# Side-chain swaps in a minibinder against a PIN domain protein

The target is a predicted nucleic acid-binding protein from Verrucomicrobiota that contains a PIN domain.

Target sequence: MVYLDTNFLIDALVPGSSQEAQVLQWLTSGESLHVSTLVWGEFLCGPLSSAAEVLARSLFPMAEPLTRTDAEMAARLFNATGRRSKSFADCCIAAVAIRESAQLATSNRSDFLPMTGHGLSLA

Starting binder sequence: SEARKYLREFKRELKRLAKKNKGDDQIEQFVLMYFMRLVKHDLSDDELFEFLAQFIEIMKELFRDSGISPEFLDSVAEPVRRFALKIIKERQ

Computed backbone of the complex, before any changes:
Amino acid sequence: MVYLDTNFLIDALVPGSSQEAQVLQWLTSGESLHVSTLVWGEFLCGPLSSAAEVLARSLFPMAEPLTRTDAEMAARLFNATGRRSKSFADCCIAAVAIRESAQLATSNRSDFLPMTGHGLSLA
Amino acid sequence: SEARKYLREFKRELKRLAKKNKGDDQIEQFVLMYFMRLVKHDLSDDELFEFLAQFIEIMKELFRDSGISPEFLDSVAEPVRRFALKIIKERQ
Repeated sequence: MVYLDTNFLIDALVPGSSQEAQVLQWLTSGESLHVSTLVWGEFLCGPLSSAAEVLARSLFPMAEPLTRTDAEMAARLFNATGRRSKSFADCCIAAVAIRESAQLATSNRSDFLPMTGHGLSLA
Repeated sequence: SEARKYLREFKRELKRLAKKNKGDDQIEQFVLMYFMRLVKHDLSDDELFEFLAQFIEIMKELFRDSGISPEFLDSVAEPVRRFALKIIKERQ
């Protein structure tokens, strides 16, 4: 399982991008692609072409919701990684991936690297 | 052509995924993402519809050999058609 953060999802839907190639490689190796509801919401906040929206909705008919347990894990990650300003959304994204025993694909590895000591796996 | 190279690669990889008994959702994600790669080739509307037909024929051949139902095949083809139609509309 591979969970995508918002910026990685955006880039993966650009034809010819390295993220497109990486996604195809994961799919051919037997991984499945997933998004949390936080990532899904953030993705929809950007301007989207009709084609990109149709493709994304077809790729992700379901998004993994944030549970109370995920919010508690996100708080533990936040407190353990320095209580960084504006990092709580990232902690929530990481918590969902940890619960799902999944790798997280991100274009912003430095934002998530501190969490790898607390159960996060980066793809 | 480069597009024919991608169609051969698509057939090879889809056959490999079907042999691995991958879930229908994983196969659908692969088909959608691979079709997006073909779109980057700046195809005319007629060329895009021609590639859609070839794409669908490859899927039918490989899914028939692997025992996948025609209903699943149609469920994968519809999102691809819808995506292609949106691209054509956005060009206008």

All structures and changes in binding described here were predicted by computation, and none was checked by experiment.

## Candidate 1: E28A+Q29V+K86D

E28A+Q29V+K86D was predicted to destabilize the complex severely, and the starting design was kept. The variant could not be placed reliably on the target, so only the old contacts offer clues. In the binder's second helix, E28 had merely grazed target S58, but Q29 had hydrogen-bonded to the backbone of target L33 and L59. In the fourth helix, K86 had lain against target S50, A51 and V54. A valine side chain cannot form hydrogen bonds, which makes Q29V a plausible cause, though the three swaps were not separated.

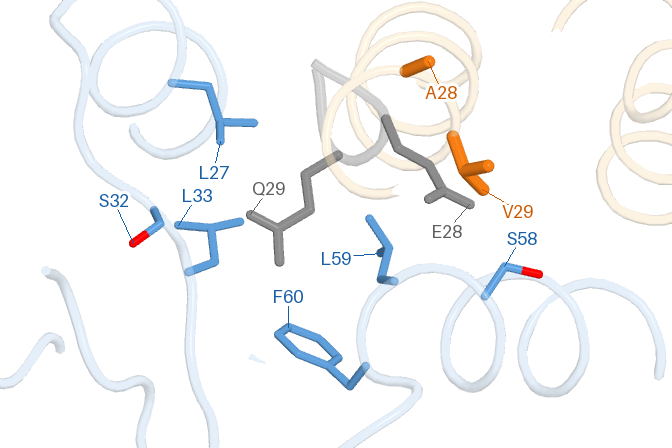
Q29V and E28A laid onto the earlier pose near target L27, L33, S58 and L59, with old side chains in gray, new ones in orange and target residues in blue. Throughout, dashed lines are the polar contacts of just the one model drawn; a bond that most other predictions lack is treated as absent in the text.

## Candidate 2: M33E

M33E scored far below the starting design and was dropped. Binder M33, in the second helix, had rested among target V23, L24, L27 and L59, whereas the glutamate variant had no dependable binding pose. Burying a carboxylate among hydrocarbon side chains strips away its water without supplying a polar partner, which probably explains the loss.

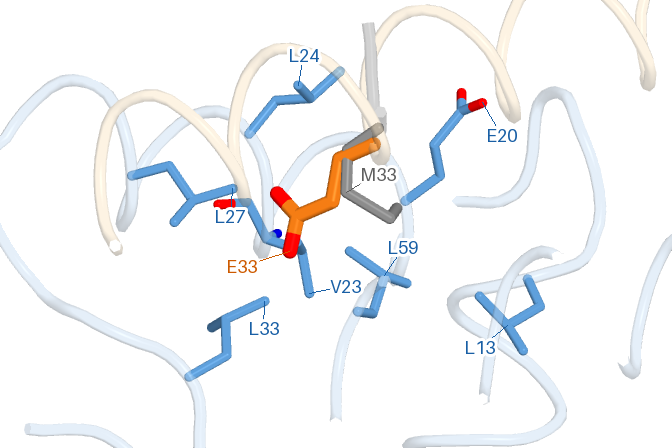
M33E overlaid on the earlier pose, with target V23, L24, L27 and L59.

## Candidate 3: F83Y

With F83Y, predicted affinity was higher, and this candidate became the best design so far. In the binder's fourth helix, the old and new rings both lay against target A51 and L55. Tyrosine preserves the aromatic surface and adds a hydroxyl, but no new hydrogen bond to the target appeared, so the contacts leave the gain unexplained.

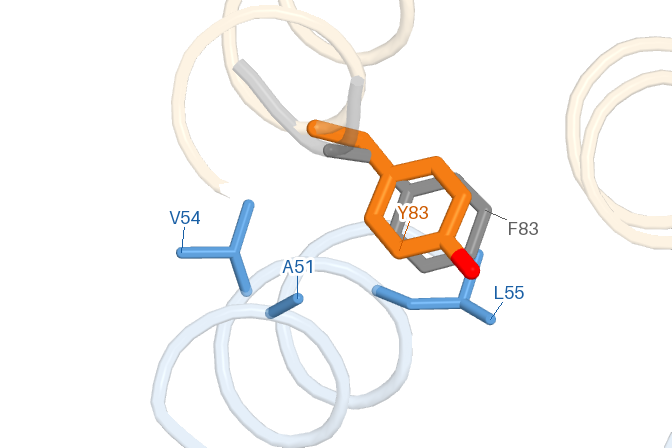
F83Y beside target A51, V54 and L55.

## Candidate 4: Q26F+M36L+K40Y

Q26F+M36L+K40Y ranked far worse than the best design so far and was discarded. All three positions lie in the binder's second helix. Q26 had touched target S32 and had initially hydrogen-bonded to the backbone of G30. M36 had met target L13, E20 and L55, and K40 had reached target P15. The new rings might have crowded the ends of the interface, or branched leucine might have fitted poorly, but no trustworthy pose emerged to distinguish these possibilities.

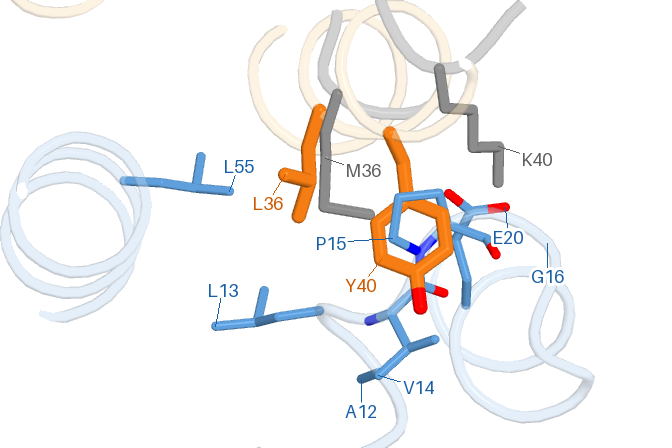
M36L and K40Y superimposed on the earlier pose, near target L13, P15, E20 and L55.

## Candidate 5: R37K+E90D

R37K+E90D was predicted to stabilize the complex, and both swaps were carried forward. In the second helix, binder R37 had formed a salt bridge with target E20 and touched L24. Lysine stayed in contact with both, without the salt bridge.

In the fourth helix, binder E90 had hydrogen-bonded to the backbone of target S50 and A51. The shorter aspartate kept the bond to A51 and bonded to the S50 side chain. These target residues begin a helix, where exposed backbone NH groups welcome a carboxylate. Aspartate may have capped that helix more neatly, although its effect was not separated from that of R37K.

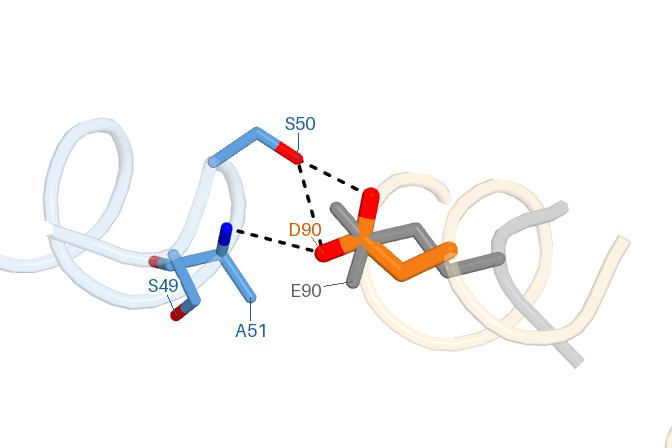
E90D next to target S49, S50 and A51.

## Candidate 6: D25R+Q26T+K89R

D25R+Q26T+K89R scored above the best design so far and replaced it. At the start of the binder's second helix, D25 had made no lasting contact, while the longer arginine reached target S32. T26 gave up glutamine's contact with S32 and settled against target L27 and G30. Binder position 89 stayed clear of the target with either side chain, and binder K40 regained its contact with target P15. The gain may reflect a better fit along the target's G30 to S32 loop, but it belongs to the group of swaps.

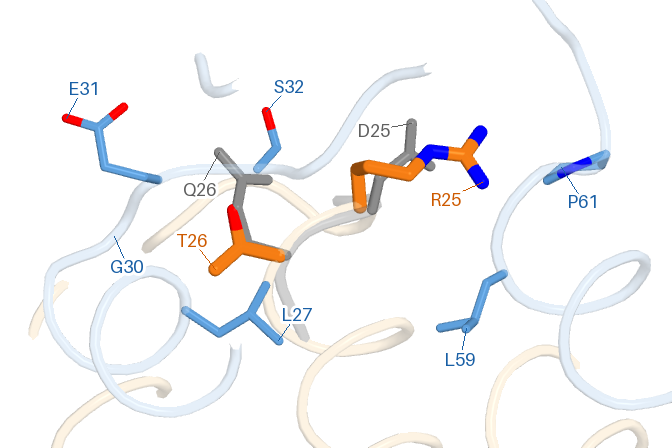
Q26T and D25R with target L27, G30, E31 and S32.

## Candidate 7: E13K+R16K

E13K+R16K left predicted affinity about the same and was not adopted. Both positions lie in the binder's first helix, facing target T28. Lysine at 13 only brushed the threonine that glutamate had leaned on, and lysine at 16 lost arginine's hydrogen bond to its backbone. Binder F30 also lost touch with T28. These particular contacts therefore seemed to contribute little.

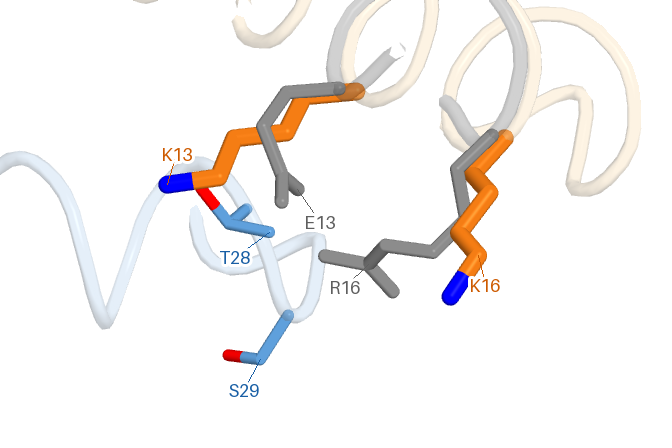
E13K and R16K opposite target T28 and S29.

## Candidate 8: E13F+Q29E+M33K

Predicted affinity was far lower with E13F+Q29E+M33K, and none of the swaps was kept. The variant's position on the target was uncertain. Binder E13 had touched target T28, Q29 had bonded to the backbone of target L33 and L59, and M33 had been surrounded by target L13, E20, V23, L24, L27 and L59. Lysine at 33 would bring a charge into a mostly nonpolar hollow, as glutamate did in candidate 2. That is a likely source of trouble, though either companion swap could have added to it.

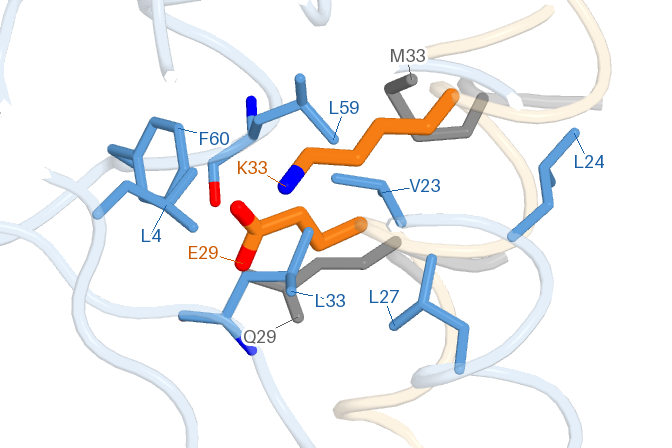
M33K and Q29E placed on the earlier pose among target V23, L24, L27, L33 and L59.

## Candidate 9: L17G

L17G ranked worse than the best design so far and was set aside. Binder L17, in the first helix, had rested on target T28, which glycine scarcely reached. Binder E13 and K22 also lost their contacts with target T28 and G30, respectively, although binder K37 picked up target E20. Glycine removes nonpolar surface and favors helices poorly, so it may have loosened this whole edge of the interface.

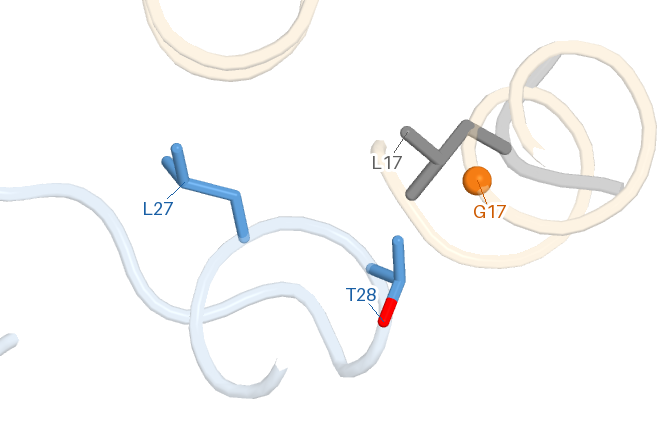
L17G near target L27 and T28.

## Candidate 10: R16L+K40I

R16L+K40I was predicted to destabilize the complex and was not retained. Leucine at binder position 16 lost the hydrogen bond to the backbone of target T28, though binder K20 formed one there instead. Isoleucine at 40 touched target P15, as lysine had, while binder L32 lost contact with target L55. Since candidate 7 had tolerated losing the R16 bond, suspicion falls more on the β-branched isoleucine, which may have shifted the second helix. Neither swap was tested alone.

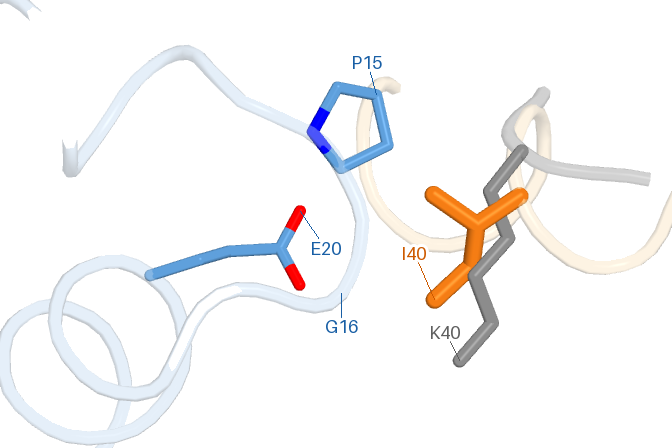
K40I beside target P15, G16 and E20.

## Candidate 11: Q29E+K86T

Q29E+K86T scored far below the best design so far and was rejected. Binder E29 still lay against target L27 and L59, but it lost contact with target L33 and the backbone hydrogen bonds to L33 and L59. T86 kept target S50 and A51 but no longer reached V54. Binder R25 gained a bond to the backbone of target S58, while binder E13 and T26 lost target T28 and G30, respectively.

Glutamate resembles glutamine in shape, but it lacks the amide NH₂ that can donate hydrogen bonds to backbone carbonyls. That difference could explain much of the drop and would fit candidates 1 and 8, although position 29 never changed alone.

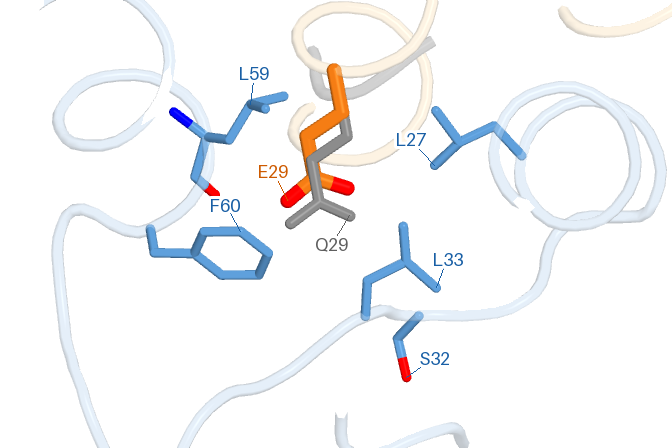
Q29E with target L27, L33, L59 and F60.

## Candidate 12: E13N+K86A

Predicted affinity rose with E13N+K86A, making this the best design so far. Binder N13 touched target T28 as glutamate had, and A86 kept lysine's contacts with target S50, A51 and V54. Nearby, binder D90 gained a contact with target S49 and a hydrogen bond to the S50 backbone. Binder K37 met target E20, while binder K40 and R82 lost target P15 and V54, respectively.

Alanine is small and favors helices, so it may have let the fourth helix sit closer. The aspartate and threonine tried at 86 are more polar and less suited to a helix, but all three came with other swaps.

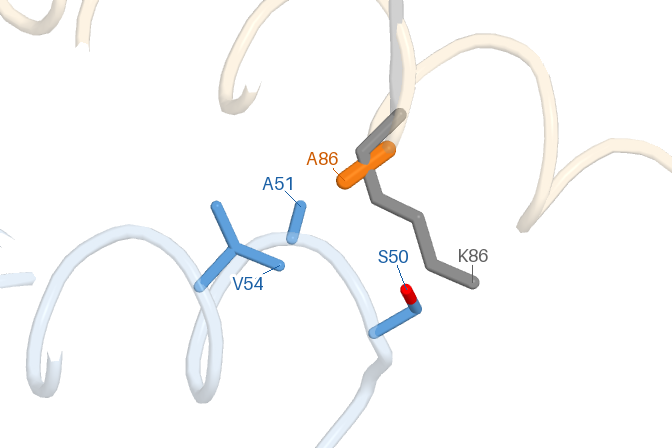
K86A facing target S50, A51 and V54.

## Candidate 13: K22R

K22R ranked about level with the best design so far, which stayed in place. In the loop between the binder's first two helices, neither lysine nor arginine held a persistent contact with the target. Binder K37 lost its contact with target E20 at no evident cost. Exchanging similar charges at a loosely engaged position would be expected to matter little.

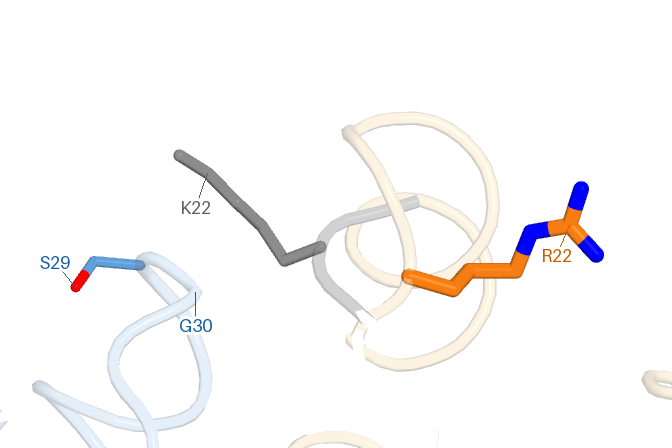
K22R near target S29 and G30.

## Candidate 14: R16L+M36P

R16L+M36P was predicted to leave the stability of the complex essentially unchanged, and it was not taken forward. Binder R16 had by now only skimmed target T28, and leucine made no regular contact. M36 had met target L13, P15, E20 and L55, whereas proline only grazed L55. Binder M33 lost target L24, and D90 gained a hydrogen bond to target S50. Proline usually disturbs a helix, and the contacts do not explain why this candidate tolerated it.

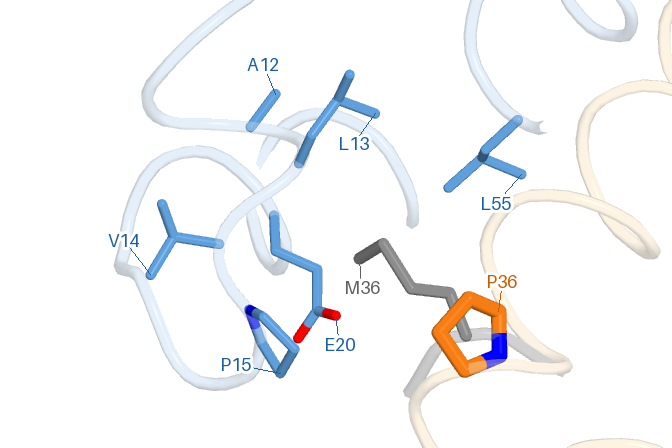
M36P with target L13, P15, E20 and L55.

## Candidate 15: M36F+V39A+K40G

M36F+V39A+K40G ranked better than the best design so far, and all three swaps in the second helix were kept. Binder F36 retained methionine's contacts with target L13, P15, E20 and L55 and added V14. Position 39 stayed away from the target, and G40 lightly touched target P15, which K40 had ceased to reach. Binder A86 and D90 lost their close packing against target S50 and S49, respectively.

The broad ring may have covered this patch more fully, with smaller neighbors one turn along the helix leaving it room. Phenylalanine cannot take sole credit, especially as candidate 14 had lost most contacts at 36 without a net penalty.

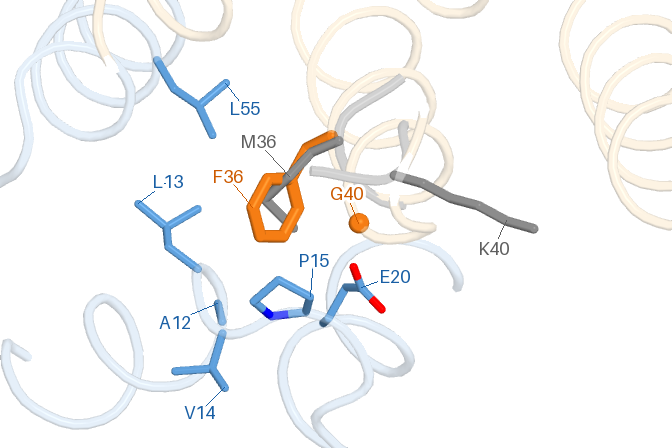
M36F and K40G against target L13, V14, P15, E20 and L55.

## Candidate 16: F30Y

With F30Y, predicted affinity was practically unchanged, so phenylalanine stayed. Both rings, in the binder's second helix, lay against target L24 and L27, and tyrosine also reached T28. The shared aromatic surface probably did the useful work, since the extra contact brought no clear benefit.

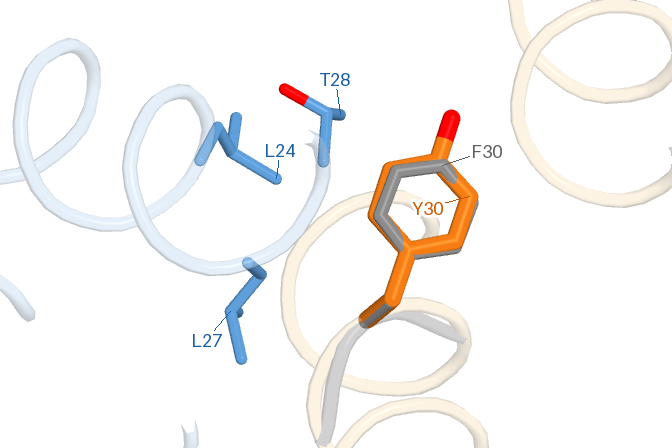
F30Y alongside target L24, L27 and T28.

## Candidate 17: M33L

M33L scored below the best design so far, and methionine was retained. Binder M33 had touched target L13, V23, L24, L27 and L59, but leucine kept only L59. Nonpolar character alone was evidently not enough. Methionine's long, flexible chain probably reaches into a hollow that the shorter, branched leucine cannot fill.

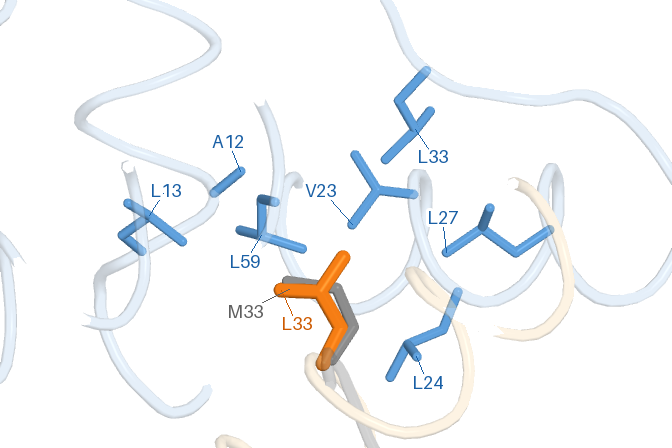
M33L among target L13, V23, L24, L27 and L59.

## Candidate 18: K22R+D65E+R82A

K22R+D65E+R82A scored on a par with the best design so far and was not adopted. Binder positions 22, in the loop, and 65, in the third helix, had no sustained target contact before or after. In the fourth helix, R82 had leaned on target V54, which alanine only just reached. That contact appeared to be dispensable.

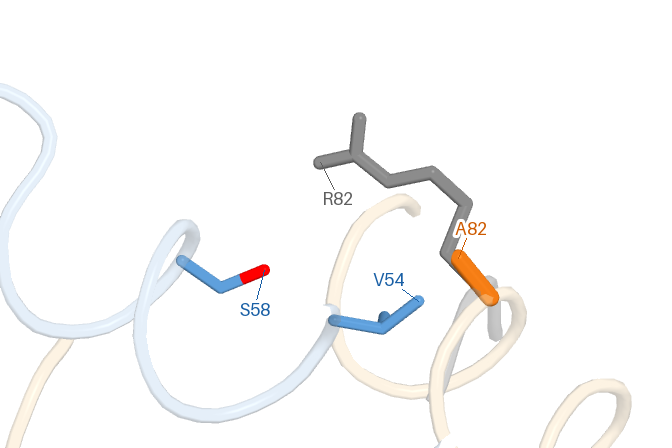
R82A near target V54 and S58.

## Candidate 19: K22R+F30Y

K22R+F30Y ranked neither clearly better nor worse, leaving the best design so far as it was. Binder R22 brushed target S29 and G30, where lysine had made no stable contact. Binder Y30 again added target T28 to its contacts with L24 and L27. Each swap had been neutral alone, and combining them revealed no further benefit.

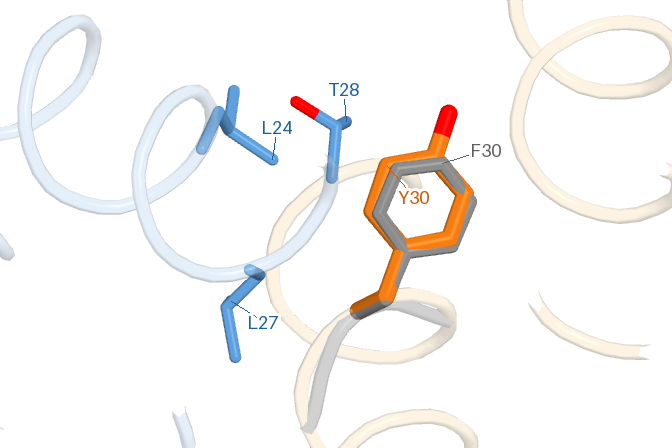
F30Y with target L24, L27 and T28.

## The resulting design

The best design overall was candidate 15, which carried E13N+D25R+Q26T+M36F+R37K+V39A+K40G+F83Y+K86A+K89R+E90D. Its predicted affinity was far higher than that of the starting design, and its interface was modelled with confidence.

Final binder sequence: SEARKYLREFKRNLKRLAKKNKGDRTIEQFVLMYFFKLAGHDLSDDELFEFLAQFIEIMKELFRDSGISPEFLDSVAEPVRRYALAIIRDRQ

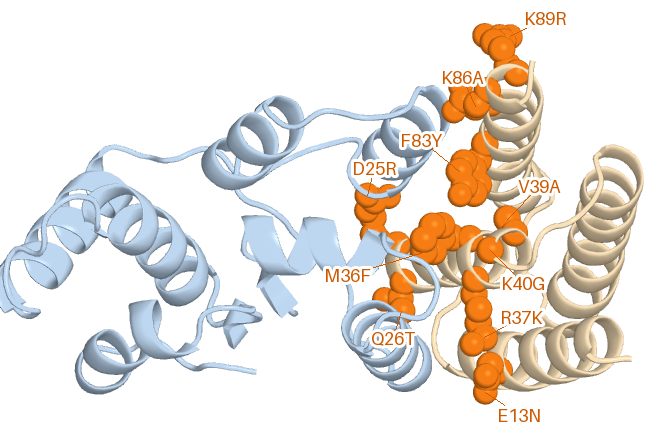
The whole final complex, with the target in pale blue, the binder in pale orange and side chains that differ from the start as orange spheres.

## What the predictions favor for this target

The predictions favored a largely nonpolar face on the binder's second helix, held by hydrogen bonds to the target backbone. The clearest preference was for methionine at binder position 33, reaching among target L13, V23, L24, L27 and L59. Glutamine at 29 supplied bonds to the backbone of target L33 and L59, and every candidate that replaced it ranked far worse. Around these, the best design had an aromatic ring at 30 against target L24 and L27, and phenylalanine at 36 over target L13 to P15, with small residues at 39 and 40. Binder L32 and Y34 also contributed contacts but were never varied.

On the fourth helix, the predictions favored tyrosine at 83 against target A51 and L55. Alanine at 86 and aspartate at 90, bonded to the backbone of target S50 and A51, each arrived in an improved pair. On the first helix, leucine at 17 was preferred to glycine against target T28, while positions 16, 22 and 82 across the binder appeared tolerant.

The predictions argued against a charge or leucine at 33, loss of the amide at 29, and glycine at 17. Aromatic or β-branched residues at 40, phenylalanine at 26, and aspartate or threonine at 86 also call for caution, although each appeared only alongside other swaps.